Scientist: The target is a bacterial SnoaL-like domain-containing protein: MTDTSPKAVVLRAMNLFDGSRAGTDRYLGMFAESAVWEFAPTAESPRWSRVEGKEAARALYYRVYDQRHGVSSTVHEVVAEGDSVVVAYTYSGTVSADVPGFPAGSRRNFECVNLYKVRDGLIVRCVQYTGSPVLAEPAEKGLP

The starting nanobody, numbered sequentially along its chain, is: EVQLVESGGGLVQAGGSLRLSCVASGISIDGASMAWYRQPPGNERDWVATIRGGGTEYADSVKGRFTVSRDNAKNTLYLQMNSLEPEDTATYYCWDGFWDIWGQGTLVTVSS

This is the structural model for those sequences.
Amino acid sequence: MTDTSPKAVVLRAMNLFDGSRAGTDRYLGMFAESAVWEFAPTAESPRWSRVEGKEAARALYYRVYDQRHGVSSTVHEVVAEGDSVVVAYTYSGTVSADVPGFPAGSRRNFECVNLYKVRDGLIVRCVQYTGSPVLAEPAEKGLP
Amino acid sequence: EVQLVESGGGLVQAGGSLRLSCVASGISIDGASMAWYRQPPGNERDWVATIRGGGTEYADSVKGRFTVSRDNAKNTLYLQMNSLEPEDTATYYCWDGFWDIWGQGTLVTVSS
């Protein structure tokens, strides 16, 4: 019996995502067609970003993650109440070229929090808060 | 679609000037950390200039000659290149530091 509680739906989605196009498609399979993604401001992107619908989200995810390697996420905490699920996690990935503070081939960790809304067994909204990147140990999963 | 598209490259004589453009779509560059890189023929990609939060930073080799700027209304990053020398010959790439997205590049050739 597949658990369809909001918490179970979100944890299943988190486990499907691996940065590949196929992983992206499986992840997006957990979302409603009209789902909305919102990305909170960061020092690097100082305005809210909004993506409406799975097709737009797929295009964004493909573009972003095609240029990253060794993508992984480590979940630290999950809190659920009603149709809302909050996940705190570390996202890790390898940079493809030298950038200030991060030589090519280094791994960067981002401390993230996502707020998900789930209705009828599907995610209808994802709000992502992303911390500034920090250097991680090469080729290892985990926190810095 | 999320993408960065560079333009404005071409052939120019030493001492000349060019302005490169990088048009972003699907993402806002307002206040974002954006950078220019260049790859000389047969060499690795080198950092040129960064713009973020109203501040700029330049590689020593281009300081005083190149200026990075942006037009938020056009969602476009610029690189003004003055006093060009043959060693500036390279493919120039736009990079978004938040999304880690590169453009396709635009070729600049500086003849002596």
């Amino acid at each position: 019996m597949t658990d369809t509680s909001p918490k179970a739906v979100v944890l299943r989605a988190m486990n499907l995502f691996d940065g590949s196009r196929a992983g992206t498609d499986r992840y997006l399979g957990m979302f409603a067609e009209s789902a909305v993604w919102e990305f909170a401001p960061t020092a690097e992107s100082p305005r809210w970003s909004r993506v409406e619908g799975k097709e737009a989200a797929r295009a964004l995810y493909y573009r972003v993650y095609d240029q990253r390697h060794g993508v992984s996420s480590t979940v630290h905490e999950v809190v659920a109440e009603g149709d809302s699920v909050v996940v705190a996690y570390t996202y890790s990935g390898t940079v493809s070229a030298d950038v200030p503070g991060f030589p090519a081939g280094s791994r960067r960790n981002f401390e993230c929090v996502n707020l998900y809304k789930v209705r009828d067994g599907l995610i209808v909204r994802c709000v992502q808060y992303t911390g500034s990147p920090v250097l991680a140990e090469p080729a290892e999963k985990g926190l810095p | 679609e999320v993408q960065l598209v560079e333009s404005g490259g071409g052939l120019v004589q030493a001492g000349g000037s060019l302005r490169l453009s990088c048009v972003a779509s699907g993402i806002s560059i307002d206040g974002a950390s954006m950078a220019w890189y260049r790859q000389p023929p047969g060499n690795e990609r080198d950092w040129v200039a960064t713009i973020r939060g109203g501040g700029t930073e330049y590689a020593d080799s281009v300081k005083g000659r190149f200026t990075v700027s942006r037009d938020n209304a056009k969602n476009t990053l610029y690189l003004q290149m003055n006093s060009l020398e043959p060693e500036d010959t390279a493919t120039y790439y736009c990079w978004d530091g938040f999304w880690d997205i590169w453009g396709q590049g635009t070729l600049v050739t500086v003849s002596s």

All structures and effects on binding here are computed predictions, not measurements.

The first step is F98Q in the binder's CDR3. Is it predicted to leave binding intact?

Colleague: Yes, and to improve it. F98 lies against the target's T42, E44 and S45. Glutamine stays against S45 and hydrogen-bonds to it and to the target's S49, so an amide seems to suit these hydroxyls better than a nonpolar ring. Although the binder's D30 stops packing against the target's R47, this variant becomes the template, the design we build on.

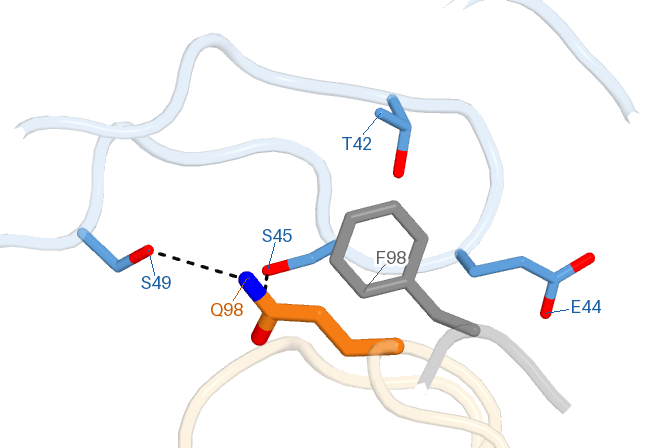
F98Q near the target's T42, E44, S45 and S49, with the old side chain gray, the new one orange and target residues blue. These views use one predicted model apiece and draw its polar contacts as dashes; a bond that most other predictions lack is treated as absent in the text.

Scientist: In which direction does neighboring W99V push predicted binding?

Colleague: Sharply downward. W99 rests on a hydrophobic patch formed by the target's strand residue F39 and helix residues L60 and V64. With valine, no reliable binding pose emerges. It is probably too small to span that patch.

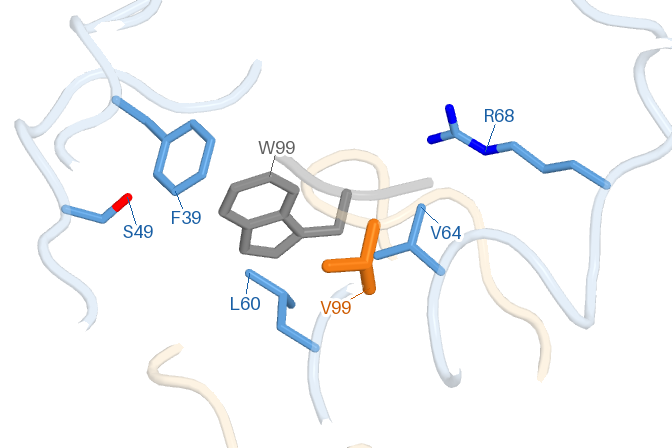
W99V with the target's F39, L60 and V64.

Scientist: Is I101V, also in CDR3, worth pursuing for binding?

Colleague: No, it is predicted to bind far worse. I101 sits against R63 and V64 on the target's helix, and the valine variant cannot be placed with confidence. Valine is just one carbon smaller, which suggests that isoleucine's reach matters.

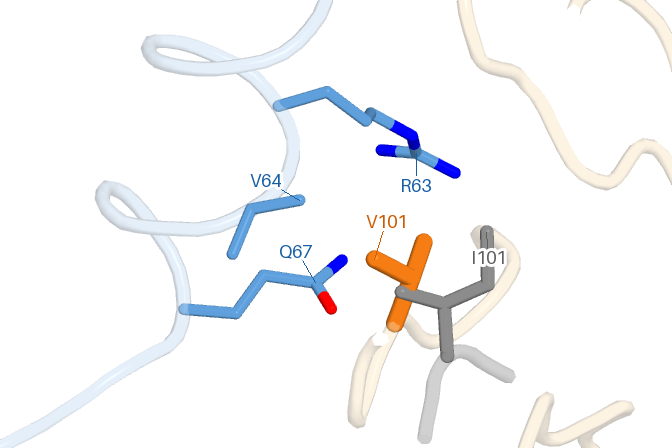
I101V beside the target's R63, V64 and Q67.

Scientist: Does S33R, in CDR1, outperform the template?

Colleague: Yes, it is predicted to bind better. S33 touches the target's loop residue E44, hydrogen-bonding through both backbone and side chain. Arginine keeps the backbone bond and the packing, and forms a salt bridge with E44. Pairing the charges plausibly explains the gain, and R33 joins the template.

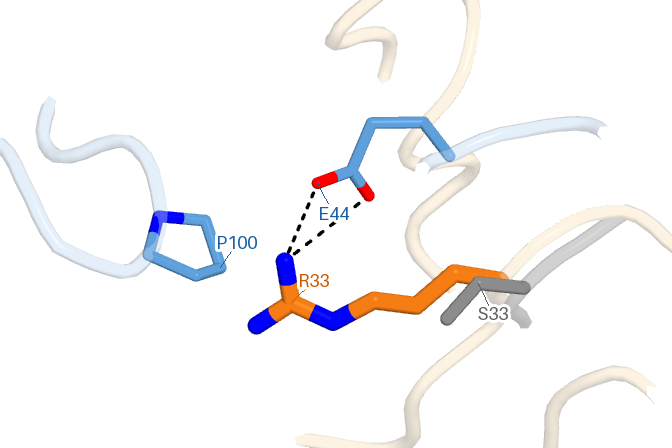
S33R with the target's E44 and P100.

Scientist: Would R52L, in CDR2, bind less well than the template?

Colleague: Yes, far less well by prediction. R52 only grazes the target's A43, yet leucine leaves the complex without a dependable pose. So faint a contact doesn't explain the loss.

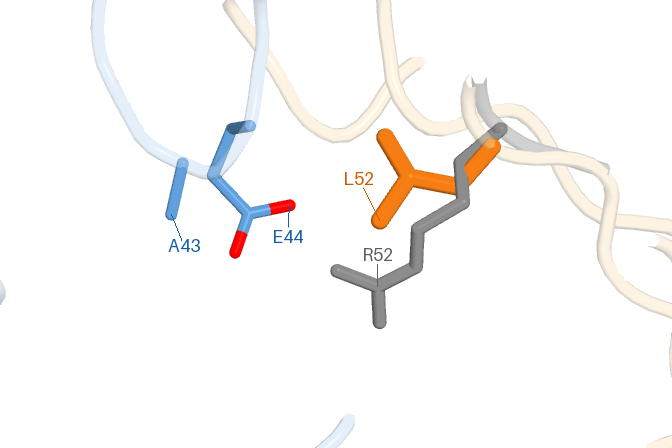
R52L near the target's A43 and E44, with the variant laid onto the earlier design's pose.

Scientist: Does G97L, in CDR3, leave binding intact?

Colleague: No, it severely impairs predicted binding. G97 just brushes the target's E44, and the leucine variant has no convincing placement. There may be little room here, or the loop may need a backbone shape that glycine adopts easily.

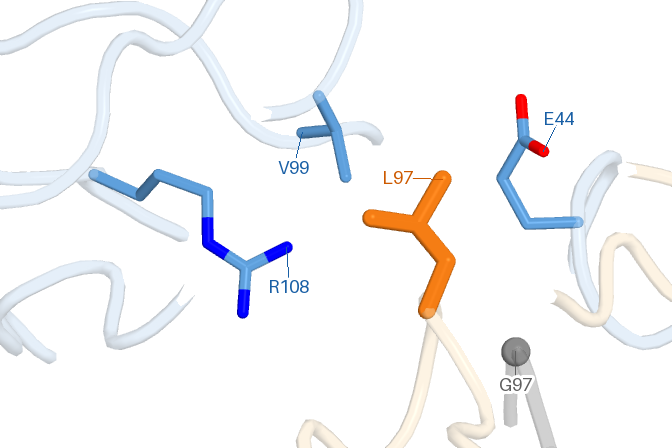
G97L with the target's E44, V99 and R108.

Scientist: Which way does W99Y push binding?

Colleague: Steeply downward in the prediction. Tyrosine is aromatic, but like valine it yields no trustworthy pose. I infer that the target's F39, L60 and V64 need the broad surface of tryptophan's fused rings.

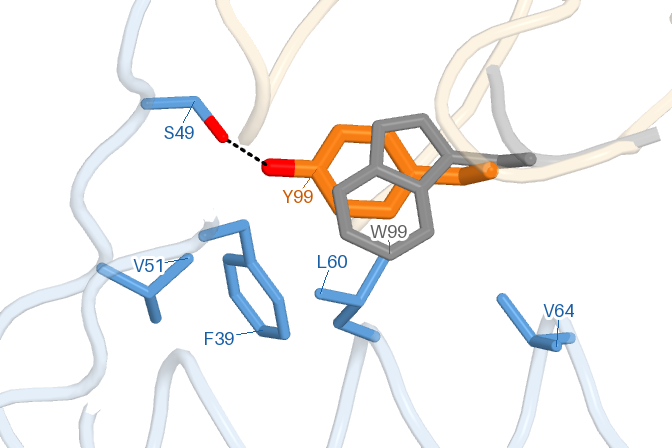
W99Y with the target's F39, L60 and V64.

Scientist: Is the I101T variant worth pursuing?

Colleague: No, its expected binding is much worse. Threonine still touches the target's V64, but trades isoleucine's contact with R63 for one with Q67. Like valine it is branched but shorter, again pointing to a need for nonpolar reach.

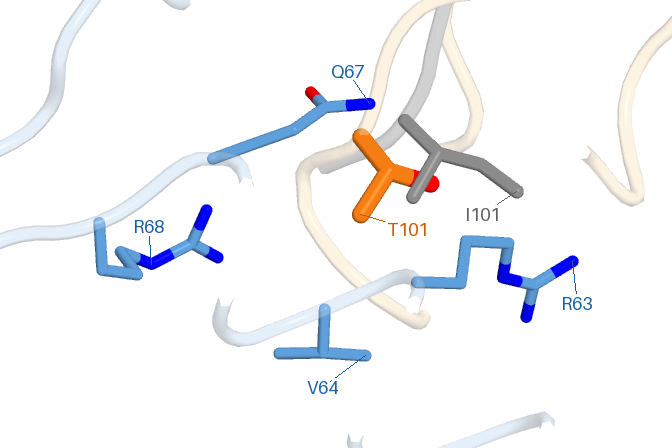
I101T with the target's R63, V64 and Q67.

Scientist: Does Q98F, restoring the original residue, beat the template?

Colleague: No, it is predicted to fall far short. Phenylalanine lies against the target's F39, T42 and S45, but cannot make glutamine's hydrogen bonds to S45 and S49. Those bonds appear to be worth more than the ring's packing, with R33 present too.

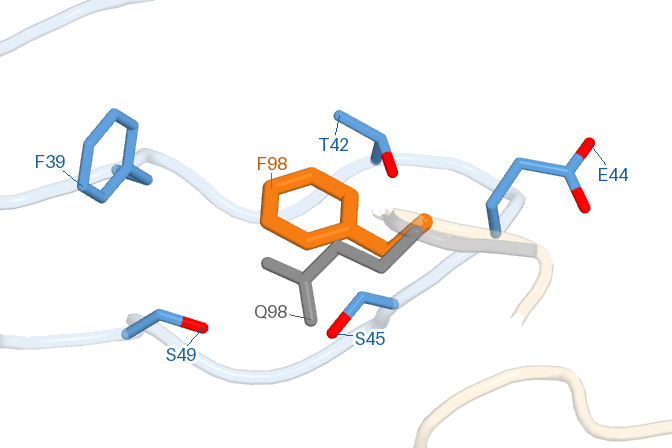
Q98F among the target's F39, T42, S45 and S49.

Scientist: Would R33K bind less well than the template?

Colleague: No, the prediction is about the same. Lysine reproduces arginine's backbone hydrogen bond, packing and salt bridge with the target's E44, so either long, positive side chain seems to serve. The template keeps arginine.

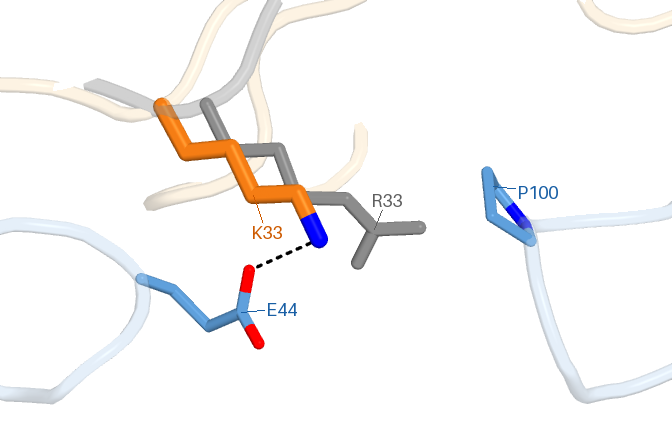
R33K with the target's E44 and P100.

Scientist: And does R33T leave binding intact?

Colleague: No, it weakens predicted binding. Threonine keeps the backbone bond and packing with the target's E44, but an ordinary hydrogen bond replaces the salt bridge, much as with serine. That supports a role for positive charge. Other contacts also rearrange: the binder's W95 gains contact with the target's V99, for instance, while the binder's D100 loses its salt bridge to R68. The cost may therefore not be entirely local.

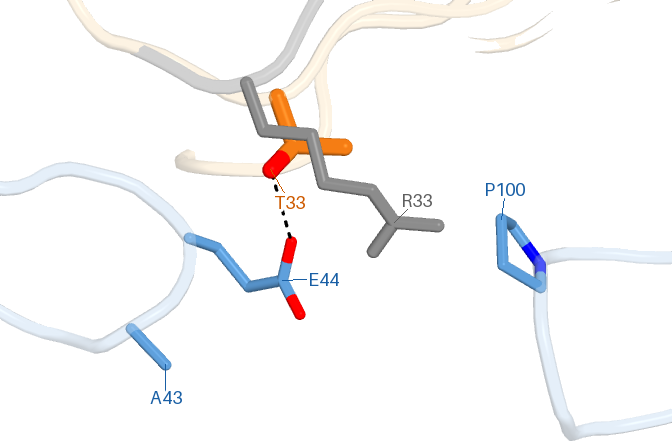
R33T with the target's A43, E44 and P100.

Scientist: In which direction does G97D move binding?

Colleague: Downward, as modelled. Aspartate presses against the target's E44, which glycine hardly reaches. Bringing like charges together could hurt, but uncharged leucine also fares badly, so lost room or flexibility is the more general explanation.

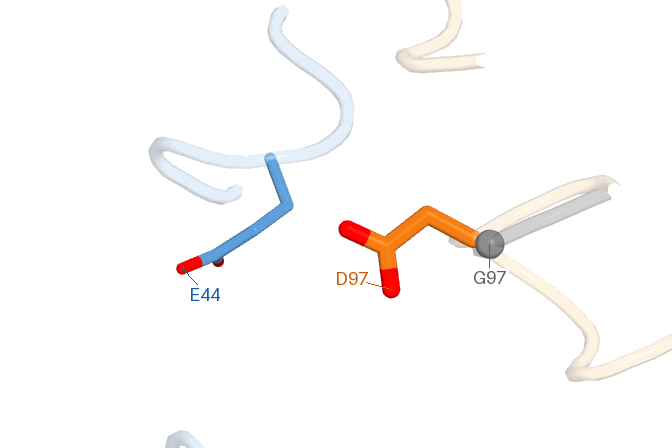
G97D beside the target's E44.

Scientist: Is A32S, in CDR1, worth pursuing for binding?

Colleague: Yes, it is expected to bind better. A32 only skims the target's loop at E44, S45 and P46. Serine adds a hydroxyl that hydrogen-bonds to S45, apparently securing that loop with little extra bulk. S32 goes into the template.

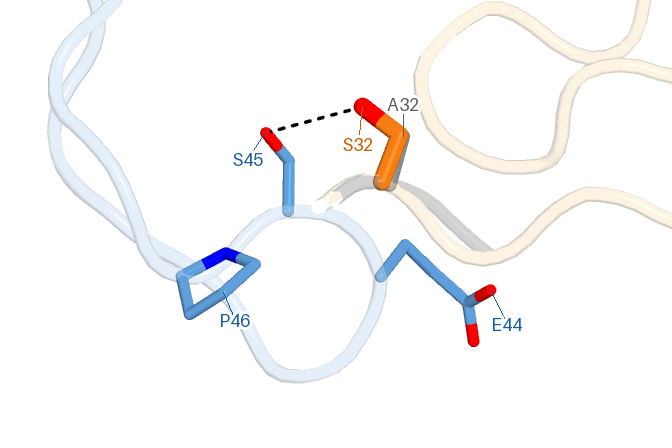
A32S with the target's E44, S45 and P46.

Scientist: Does D100E, in CDR3, outperform that template?

Colleague: Yes, predicted binding improves. The binder's D100 forms salt bridges with the target's R68 and R108 and touches its V99. Glutamate keeps all this and adds a hydrogen bond from its backbone to the target's Q67. The longer side chain may let the backbone settle while the charges stay paired. E100 is carried forward.

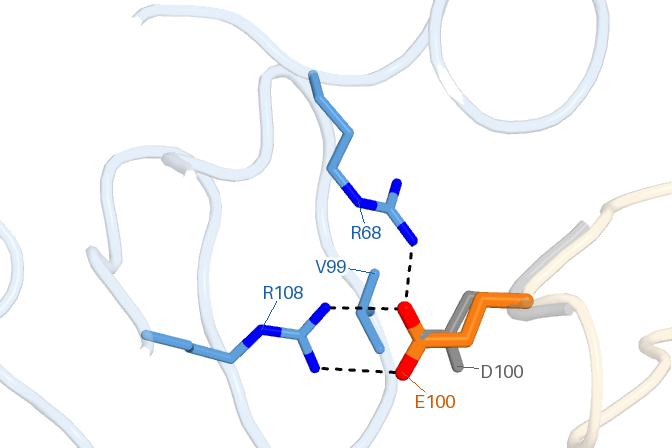
D100E with the target's R68, V99 and R108.

Scientist: Would W95V, in CDR3, bind less well than the template?

Colleague: Yes, it is predicted to bind less well. Both residues rest against the target's loop residue P100, so the contacts alone don't account for it. Tryptophan may cover the proline more fully or support the binder's own loop.

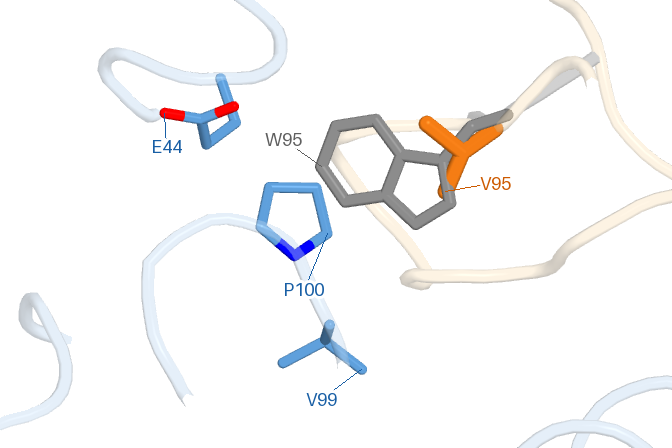
W95V with the target's E44, V99 and P100.

Scientist: Does I101R leave binding intact?

Colleague: No, predicted binding drops steeply. In this template I101 lies against the target's R63, whereas arginine meets Q67 and the whole pose shifts. The binder's V2 loses the target's A59 and L60, and S32 loses its bond to S45. Repulsion from R63 may contribute, but alongside valine and threonine, this suggests a site particular about both shape and nonpolar character.

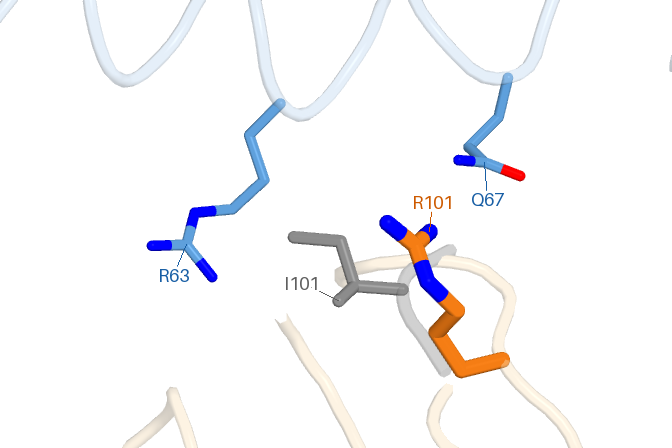
I101R with the target's R63 and Q67.

Scientist: Where does G97N push binding?

Colleague: Downward, by prediction. Asparagine, like glycine, scarcely touches the target's E44, so the contacts offer no explanation. Since leucine, aspartate and asparagine all lose ground, glycine's small size or backbone freedom is probably what counts.

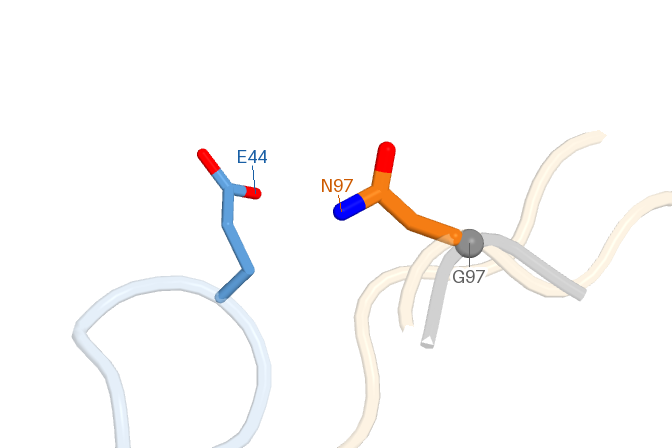
G97N beside the target's E44.

Scientist: Which design comes out best overall?

Colleague: The one carrying A32S, S33R, F98Q and D100E. It has a confidently modelled interface and is predicted to bind far better than the start. Its sequence is: EVQLVESGGGLVQAGGSLRLSCVASGISIDGSRMAWYRQPPGNERDWVATIRGGGTEYADSVKGRFTVSRDNAKNTLYLQMNSLEPEDTATYYCWDGQWEIWGQGTLVTVSS

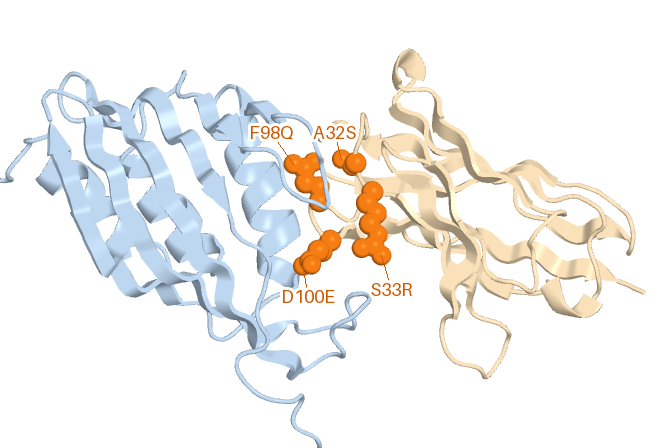
The final complex, with the target pale blue, the binder pale orange and side chains that differ from the start as orange spheres.

Scientist: So what does this target want from a binder?

Colleague: The predictions favor a hydrophobic core with well-matched polar partners around it. The binder's W99 covers the target's F39, L60 and V64, I101 lies against R63, and W95 meets P100. Framework residues add to this, with V2 on the helix and Y37 and W102 on P100, though no step tests them.

Around that core, they favor arginine or lysine at binder position 33 for the target's E44, a small hydroxyl at 32 for S45, and glutamine at 98 for S45 and S49. At 100 they prefer glutamate, pairing with the target's R68 and R108.

They argue against shrinking either CDR3 tryptophan, making 101 shorter, polar or charged, returning to phenylalanine at 98, or losing the positive charge at 33. They also favor keeping the binder's G97 and R52, which make little contact with the target yet tolerate none of the replacements tried.